# Design review of a minibinder against a CheX-like protein

The target was a bacterial chemotaxis phosphatase CheX-like domain-containing protein.

Target sequence: MKAEHINPFIISVSKIMKDICMLDLKIGKPFIKDDKYEEDSSLIKLGIIGALKGEVVLNLHYETALAVISKMMMMPVAEIDAIGQSAISELGNMIAGNAATVFANNSIIIDITTPDYCTGKEYQTSSKQMFCIPFASDIGELSINVFIEE

Starting binder sequence: GDLERARENFEFLVEFAKESVEYFYRQGVDPEYIDQVREALDEAIEDQRAEVVRAARREGRRRRRRR

The predicted pose of the binder on its target:
Amino acid sequence: MKAEHINPFIISVSKIMKDICMLDLKIGKPFIKDDKYEEDSSLIKLGIIGALKGEVVLNLHYETALAVISKMMMMPVAEIDAIGQSAISELGNMIAGNAATVFANNSIIIDITTPDYCTGKEYQTSSKQMFCIPFASDIGELSINVFIEE
Amino acid sequence: GDLERARENFEFLVEFAKESVEYFYRQGVDPEYIDQVREALDEAIEDQRAEVVRAARREGRRRRRRR
């Protein structure tokens, strides 16, 4: 797993959150973790295929997800319903599209699958290790979690 | 085992940090953001170095216990 396979996602999440949610992300300490998440987190799963094969999980802590949805819908929300799930799935799609462009600009041609929403409780854990890049923002914490097959 | 994994993770983070700073410069990323990334990666490396030490101590205790 190389920096050139991970950094396009870092650039893309930072750009999309700034452009769409007007949030400046502060990058935290990356680390390697098991493929599992808090029960009430909102997870957007993106598959990577093509020149690379793998998975990216956008992890929004519960309060962060509520705040992001509220910003996107321009109204406060108290729970994450199907409309809210669609909003953060579209956020995932924007991140994926930007990442694919960044990869292509560096001569790495990939496709990223349509976003798949689930909660941490629903997420099917595996034995794979994820490279976690956490971010802090004014509305809460989120992370991107990357797995690239060798 | 635990020690081998900790060493591999440390080596990965060190290499990732070197490559990432160069990558971000090539992409024209704001130098202030690159500084933030460098700081976060340096802290992650120090945390992982401490984990290598802890894992080495665990391995030493495990070997003494097997006697």
């Amino acid at each position: 797993m190389k920096a050139e396979h991970i950094n396009p996602f870092i650039i893309s999440v930072s750009k999309i959150m700034k452009d769409i949610c007007m949030l400046d992300l502060k990058i935290g300490k990356p680390f390697i973790k098991d493929d599992k998440y808090e029960e009430d987190s909102s997870l957007i799963k993106l598959g990577i295929i093509g020149a690379l094969k793998g998975e990216v999980v956008l992890n929004l802590h519960y309060e962060t997800a509520l705040a992001v949805i509220s910003k996107m819908m321009m109204m406060p929300v108290a729970e994450i319903d199907a409309i809210g799930q669609s909003a953060i799935s579209e956020l995932g799609n924007m991140i994926a599209g930007n990442a694919a462009t960044v990869f292509a600009n560096n001569s790495i041609i990939i496709d990223i699958t349509t976003p798949d929403y689930c909660t941490g409780k629903e997420y099917q854990t595996s034995s794979k290790q994820m490279f976690c890049i956490p971010f802090a923002s004014d509305i809460g914490e989120l992370s991107i979690n990357v797995f690239i097959e060798e | 085992g635990d020690l081998e994994r900790a060493r591999e993770n440390f080596e990965f983070l060190v290499e990732f940090a070197k490559e990432s700073v160069e990558y971000f410069y090539r992409q024209g990323v704001d130098p202030e953001y690159i500084d933030q990334v460098r700081e976060a990666l340096d802290e992650a490396i120090e945390d992982q170095r401490a984990e290598v030490v802890r894992a080495a101590r665990r391995e030493g205790r495990r070997r003494r216990r097997r006697r």

All structures and outcomes here were computed predictions, and none was confirmed by experiment.

## 1. Binder positions 16, 19 and 44

The first variant had asparagine in place of Phe16, aspartate in place of Glu19 and glycine in place of Ala44. On the binder's first helix, Phe16 lay against target Ala3, Ile6, Asn7 and Phe131, and Glu19 hydrogen-bonded to the backbone of target Ala3. On the second helix, Ala44 touched target Lys29 and Pro30.

Predicted affinity decreased sharply from that of the starting design. The binder could no longer be placed reliably on the target. Loss of the aromatic ring was a plausible cause, although the three edits could not be separated.

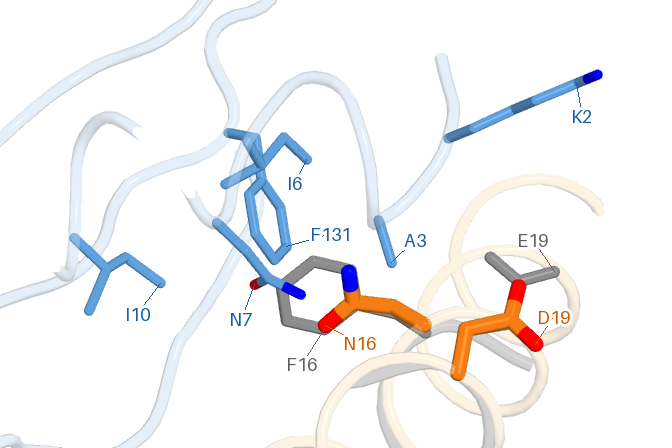
Asparagine in place of Phe16 and aspartate in place of Glu19 near target Ala3, Ile6 and Phe131, with old side chains gray, new ones orange and target residues blue. Throughout, dashed lines are the polar contacts of just the one model drawn; a bond that most other predictions lack is treated as absent in the text.

## 2. Binder position 33

Phenylalanine in place of Tyr33 removed a second-helix hydroxyl that hydrogen-bonded to target Ser14.

The edit was predicted to be neutral and was not kept. The new ring only grazed target Ile10 and Ser14, and binder Gln27 lost contact with target Ile11. The hydrogen bond apparently contributed little, perhaps because water could serve the serine equally well.

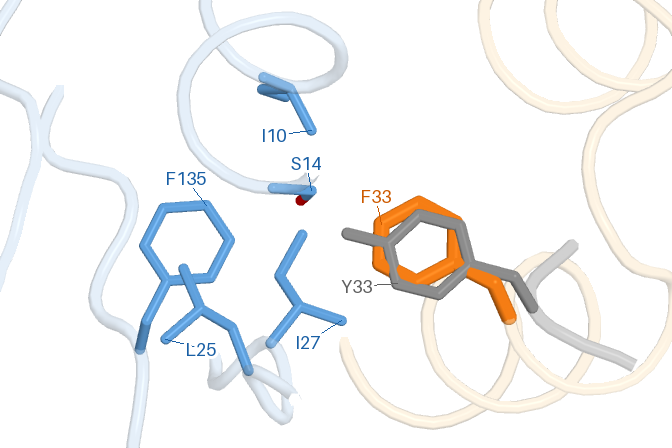
Phenylalanine in place of Tyr33, with target Ile10, Ser14 and Ile27.

## 3. Binder positions 29, 33 and 45

This variant combined glutamine in place of Val29, phenylalanine in place of Tyr33 and valine in place of Ile45. Val29, in the binder's loop, brushed target Ile11, and Tyr33 bonded to target Ser14. Ile45, on the second helix, had no consistent target contact.

The modelled interaction got stronger, and all three edits entered the running best. Gln29 still only brushed target Ile11, Phe33 grazed target Ile10, and Val45 stayed off the interface. Binder Gln27 again lost target Ile11. These contacts did not explain the gain. Since Phe33 alone had been neutral, the other edits or the combination probably mattered.

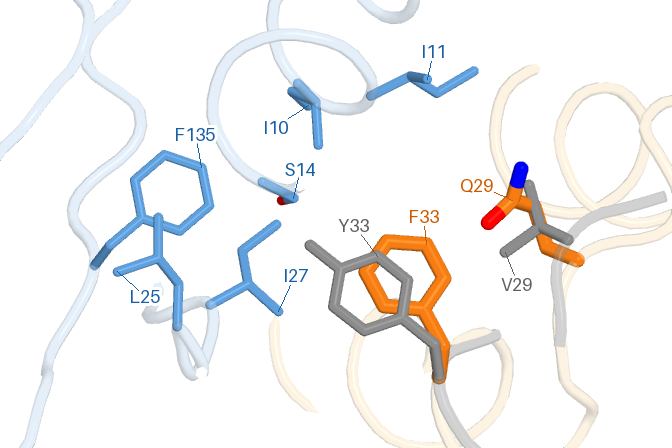
Phenylalanine in place of Tyr33 and glutamine in place of Val29, with target Ile10, Ile11 and Ser14.

## 4. Binder position 20

Threonine in place of Ser20 added a methyl group to a first-helix residue that hydrogen-bonded to target Asn7.

The edit was expected to reduce affinity, so serine stayed. Thr20 kept the bond and also pressed against Asn7, but binder Phe16 lost contact with that asparagine, binder Tyr23 lost target Glu4, and binder Gln27 lost its hydrogen bond to target Asn106. The methyl may have crowded a close approach between helices.

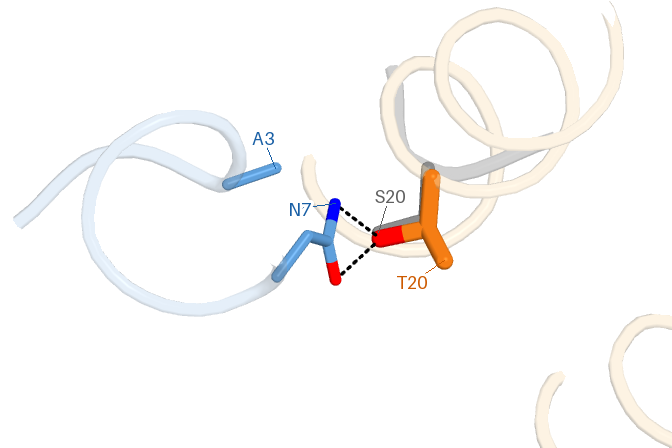
Threonine in place of Ser20, with target Ala3 and Asn7.

## 5. Binder position 43

Lysine in place of Glu43 reversed the charge of a second-helix residue resting against target Lys29.

Predicted affinity was essentially unchanged, and the edit was left out. Lys43 still touched target Lys29. Binder Phe12 gained target Ile32, while binder Phe16 and Phe24 lost target Asn7 and Ile10, respectively. Charge seemed unimportant here, possibly because flexible side chains can touch while holding their charged tips apart.

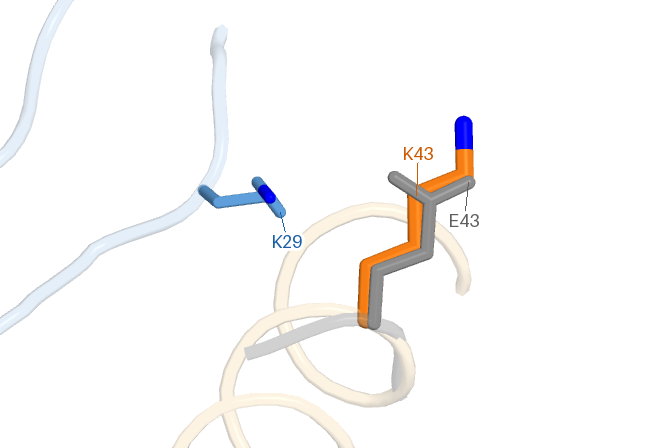
Lysine in place of Glu43, beside target Lys29.

## 6. Binder position 12

The next variant had histidine in place of Phe12, whose ring projected from the first helix onto target Met1 and Phe131.

The modelled interaction got weaker, and phenylalanine was retained. His12 made only a glancing contact with Met1 and no longer rested on Phe131, while binder Ala40 lost target Gly28. A smaller, more polar ring probably covered this hydrophobic patch less well.

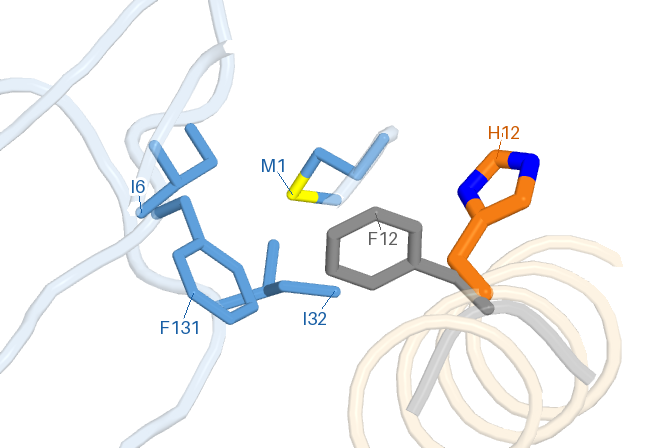
Histidine in place of Phe12, with target Met1, Ile6, Ile32 and Phe131.

## 7. Binder position 44

Serine in place of Ala44 introduced a hydroxyl where the second helix met target loop residues Lys29 and Pro30.

The edit was predicted to be tolerated, without a gain, and was not adopted. Ser44 preserved both contacts and added a hydrogen bond to the Pro30 backbone. That bond may only have repaid the cost of stripping water from the hydroxyl.

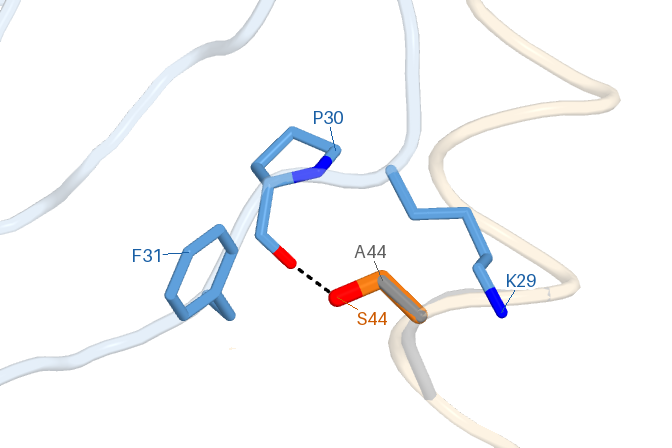
Serine in place of Ala44, with target Lys29, Pro30 and Phe31.

## 8. Binder positions 16, 20 and 24

Three first-helix edits came together: tryptophan in place of Phe16, threonine in place of Ser20 and leucine in place of Phe24. Phe16 had touched target Ala3, Ile6, Asn7 and Phe131, Ser20 had bonded to target Asn7, and Phe24 had covered target Asn7, Ile10 and Ile11.

The combination was predicted to be severely damaging and was discarded. Trp16 extended to target Ile10, Pro30 and Ile133 and, like Thr20, hydrogen-bonded to Asn7. Leu24 held only target Ile11, which binder Gln27 regained, and binder Glu19 lost its bond to target Ala3. Added bulk may have strained the fit, but this variant isolated no single edit.

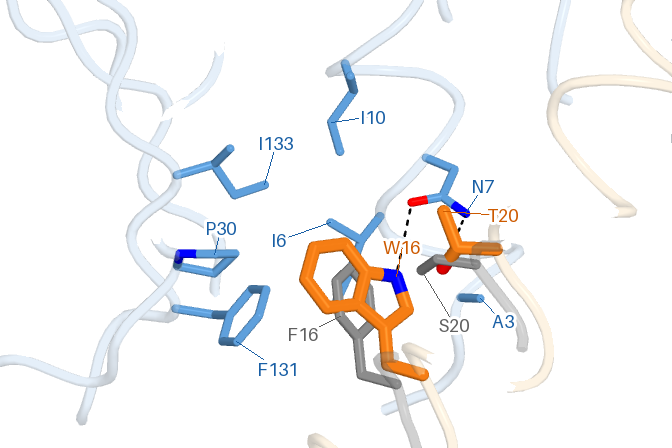
Tryptophan in place of Phe16 and threonine in place of Ser20, with target Ile6, Asn7, Ile10 and Phe131.

## 9. Binder position 10

Tyrosine in place of Phe10 altered a first-helix residue with no lasting target contact.

Predicted affinity held about level, leaving the running best as it was. Tyr10 did not engage the target either, so its hydroxyl presumably had nothing to add.

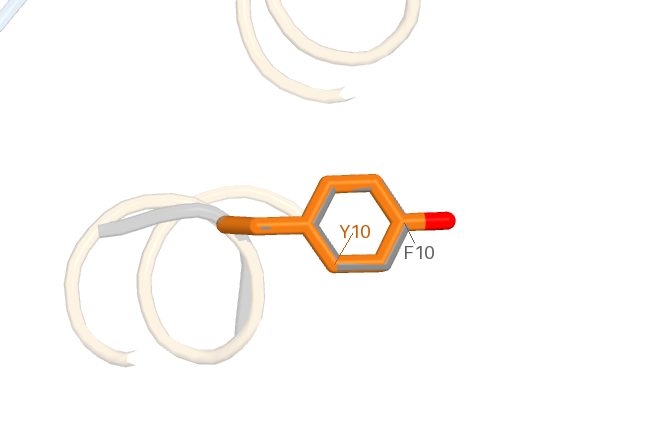
Tyrosine in place of Phe10, with no target residue near enough to draw.

## 10. Binder position 24

Leucine in place of Phe24 was now the sole edit, at a site where the ring had contacted target Asn7, Ile10 and Ile11.

It was expected to enhance affinity and joined the running best. Leu24 kept Asn7 and Ile11 but gave up Ile10. Binder Gln29 settled against target Ile11, binder Phe16 exchanged target Asn7 for Lys2, and binder Glu19 lost its bond to target Ala3. A smaller hydrophobic side chain may have let the helices seat more comfortably. This suggested that leucine by itself had not caused the loss in variant 8.

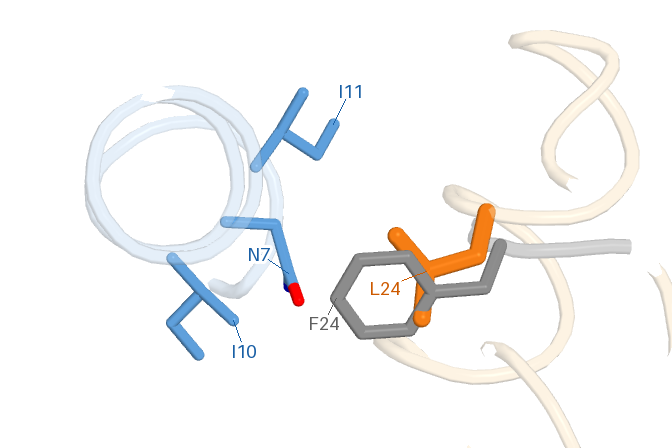
Leucine in place of Phe24, with target Asn7, Ile10 and Ile11.

## 11. Binder position 20

Threonine in place of Ser20, the hydrogen-bond partner of target Asn7, was tried again with Leu24 present.

This time predicted affinity decreased steeply, and serine remained. Thr20 again bonded to and pressed on Asn7. Binder Leu24 lost that residue and binder Phe16 lost target Lys2, although binder Glu19 gained contact with target Ala3. As before, the methyl seemed to make room at its neighbours' expense.

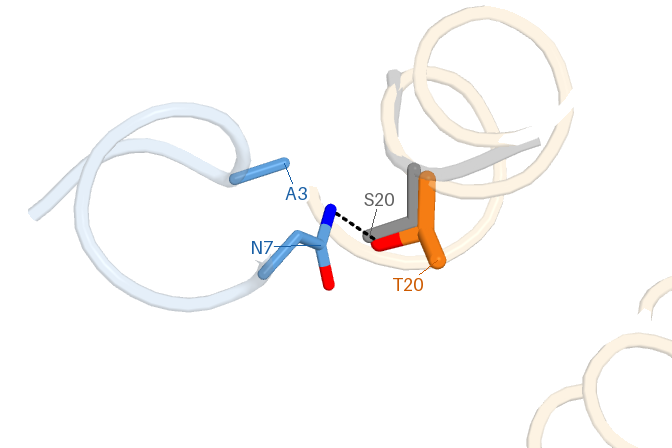
Threonine in place of Ser20, beside target Ala3 and Asn7.

## 12. Binder position 13

Valine in place of Leu13 shortened a first-helix side chain that reached target Phe131.

The edit was predicted to be deleterious and was dropped. Val13 made no sustained target contact, and binder Phe16 lost target Lys2. Valine was probably too short to reach the ring, and its lower helix propensity may have added to the cost.

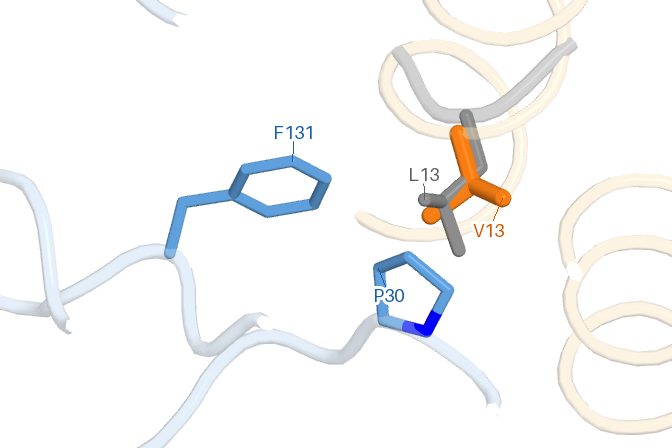
Valine in place of Leu13, with target Pro30 and Phe131.

## 13. Binder positions 20, 53 and 65

This variant carried threonine in place of Ser20, lysine in place of Val53 and phenylalanine in place of Arg65. Ser20 bonded to target Asn7, while the other two sat on the second helix, outside the interface.

The modelled interaction got weaker, and none of the edits was kept. Thr20 bonded to and leaned on Asn7, binder Leu24 and Phe16 again lost target Asn7 and Lys2, respectively, and Lys53 and Phe65 found no steady partner. Threonine was the likeliest cause, given its effect alone.

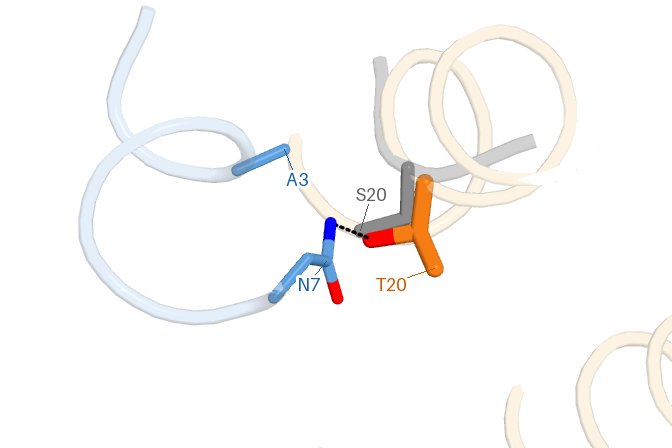
Threonine in place of Ser20, near target Ala3 and Asn7.

## 14. Binder positions 31, 59 and 64

The edits were arginine in place of Pro31, aspartate in place of Glu59 and glycine in place of Arg64. None of these second-helix residues had consistently touched the target.

Together they were predicted to be neutral and were not carried forward. The replacements also stayed off the interface, which probably explained the lack of effect.

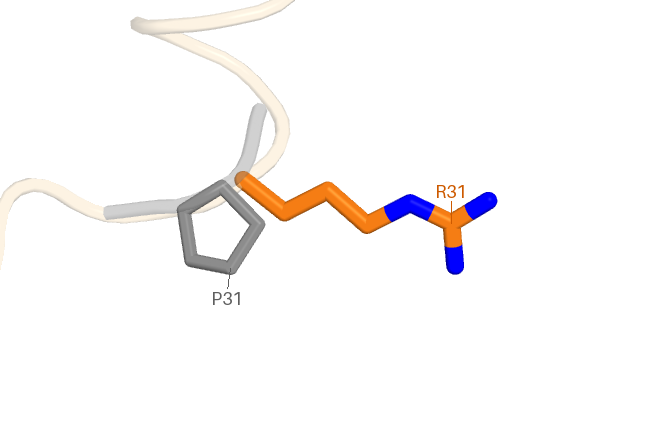
Arginine in place of Pro31, with no target residue close enough to show.

## 15. Binder position 16

Tryptophan in place of Phe16 enlarged the ring lying among target Lys2, Ala3, Ile6 and Phe131.

The edit was expected to reduce affinity greatly, so phenylalanine stayed. Trp16 lost Lys2 but reached target Ile10 and Pro30 and hydrogen-bonded to target Asn7. Binder Phe12 gained target Ile6, binder Phe33 gained target Ile10, and binder Glu19 recovered its bond to target Ala3. The added contacts did not account for the loss, though the indole may have been too large to fit without strain.

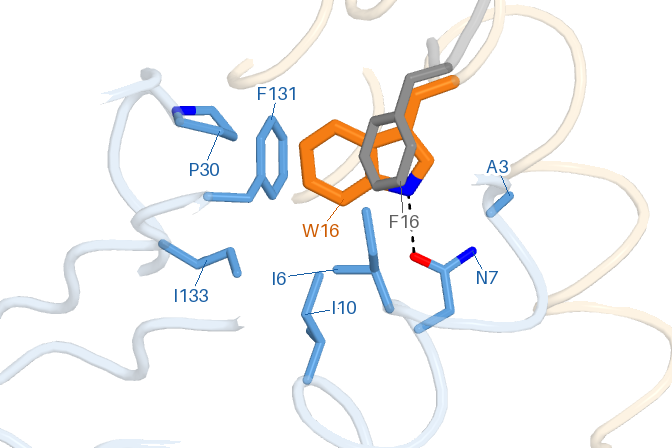
Tryptophan in place of Phe16, with target Ala3, Ile6, Asn7, Pro30 and Phe131.

## 16. Binder position 24

Tryptophan in place of Leu24 put a double ring where leucine had touched target Asn7 and Ile11.

The modelled interaction got much weaker, and leucine was retained. Trp24 kept both contacts, added target Ile10 and hydrogen-bonded to Asn7. Binder Glu19 regained its bond to target Ala3, while binder Phe16 lost target Lys2. With leucine ahead of phenylalanine and far ahead of tryptophan, space here appeared limited.

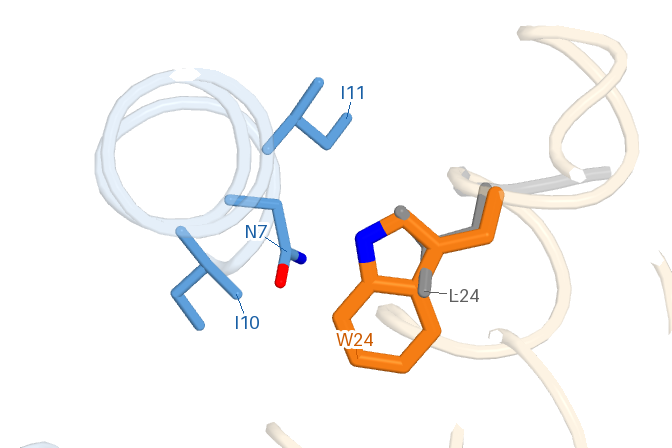
Tryptophan in place of Leu24, with target Asn7, Ile10 and Ile11.

## 17. Binder positions 12, 19 and 40

This variant had isoleucine in place of Phe12, leucine in place of Glu19 and isoleucine in place of Ala40. Phe12 had covered target Met1 and Phe131, Glu19 had skimmed target Lys2 and Ala3, and Ala40, on the second helix, had touched target Ile27.

The set was predicted to be highly deleterious and was rejected. Ile12 contacted target Ile32 and Phe131, Leu19 grazed target Ala3, and Ile40 met target Gly28 and Lys29 instead of Ile27. Binder Leu13 gained target Pro30 and Ile32, while binder Ala44 lost Pro30 and binder Phe16 lost target Lys2. The binder may have shifted along the target loop, but no one edit could be blamed.

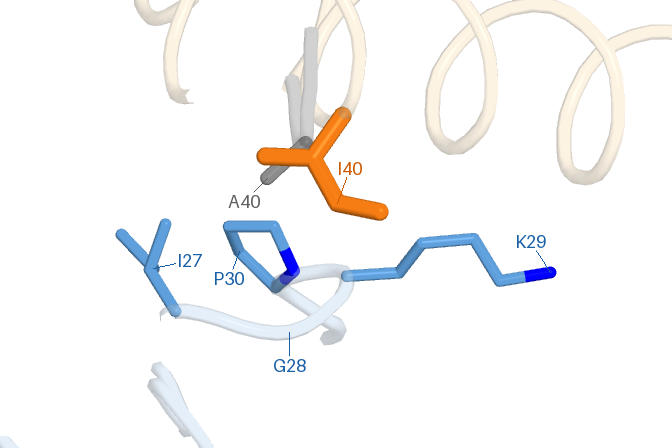
Isoleucine in place of Ala40, with target Ile27, Gly28, Lys29 and Pro30.

## 18. Binder positions 44, 63 and 64

Serine in place of Ala44 came with glycine in place of both Arg63 and Arg64. Ala44 lay against target Lys29 and Pro30, whereas the arginines, near the binder's end, had no stable target contact.

Predicted affinity stayed about the same, and the running best stood. Ser44 kept both contacts and again bonded to the Pro30 backbone, while the glycines remained outside the interface. As in variant 7, the bond seemed to bring no net benefit.

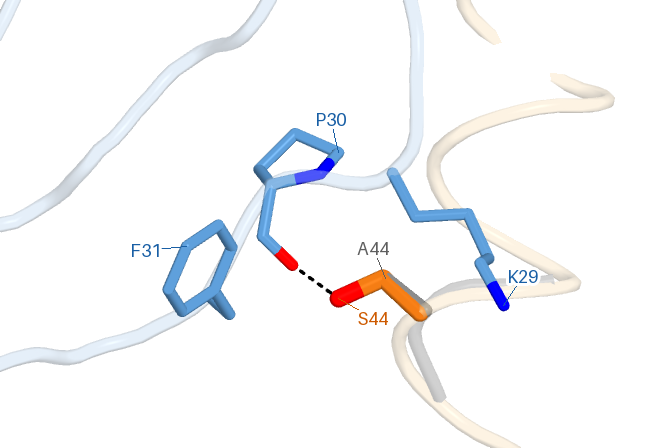
Serine in place of Ala44, beside target Lys29, Pro30 and Phe31.

## 19. Binder position 16

Serine in place of Phe16 removed the ring that contacted target Lys2, Ala3, Ile6 and Phe131.

The edit was predicted to be very damaging and was not kept. No reliable bound arrangement emerged, as with the asparagine-bearing first variant. A small polar side chain probably left a hydrophobic site unfilled. Alongside the tryptophan result, this pointed to phenylalanine as a closely fitted anchor.

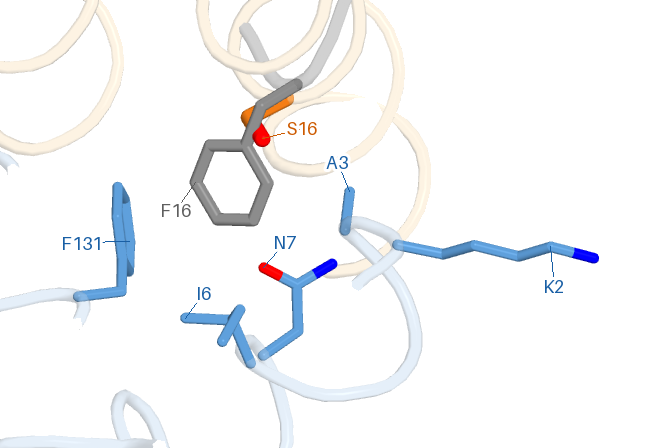
Serine in place of Phe16, with target Lys2, Ala3, Ile6, Asn7 and Phe131.

## The resulting design and what the target wanted

The overall best was variant 10, with leucine in place of Phe24, glutamine in place of Val29, phenylalanine in place of Tyr33 and valine in place of Ile45. Its predicted affinity exceeded that of the starting design, and its interface was modelled with confidence.

Final binder sequence: GDLERARENFEFLVEFAKESVEYLYRQGQDPEFIDQVREALDEAVEDQRAEVVRAARREGRRRRRRR

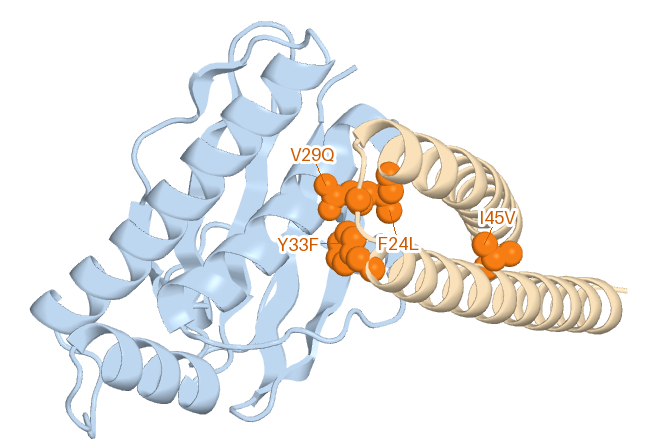
The whole final complex, with the target pale blue, the binder pale orange and side chains that differ from the start as orange spheres.

The predictions favored closely sized side chains on the binder's first helix. These were phenylalanine at 16 against target Ala3, Ile6 and Phe131, phenylalanine at 12 and leucine at 13 around the same Phe131, serine at 20 bonding to target Asn7, and leucine at 24 against target Asn7 and Ile11. Binder Asn9 and Tyr23 also made contact but were never varied.

The second helix followed the target loop from Ile27 to Pro30. It accepted glutamate or lysine at 43 and alanine or serine at 44, as well as tyrosine or phenylalanine at 33 near target Ser14. Binder Val37, Leu41 and the salt bridge from binder Asp47 to target Lys29 went untested. Binder Ala40 was never edited alone, and binder Gln29, Phe33 and Val45 were favored only as a group.

The predictions argued against tryptophan at 16 or 24, a small polar residue at 16, threonine at 20, histidine at 12 and valine at 13. Overall they favored a snug hydrophobic fit around a small hydrogen-bonding serine over extra bulk or extra hydrogen bonds.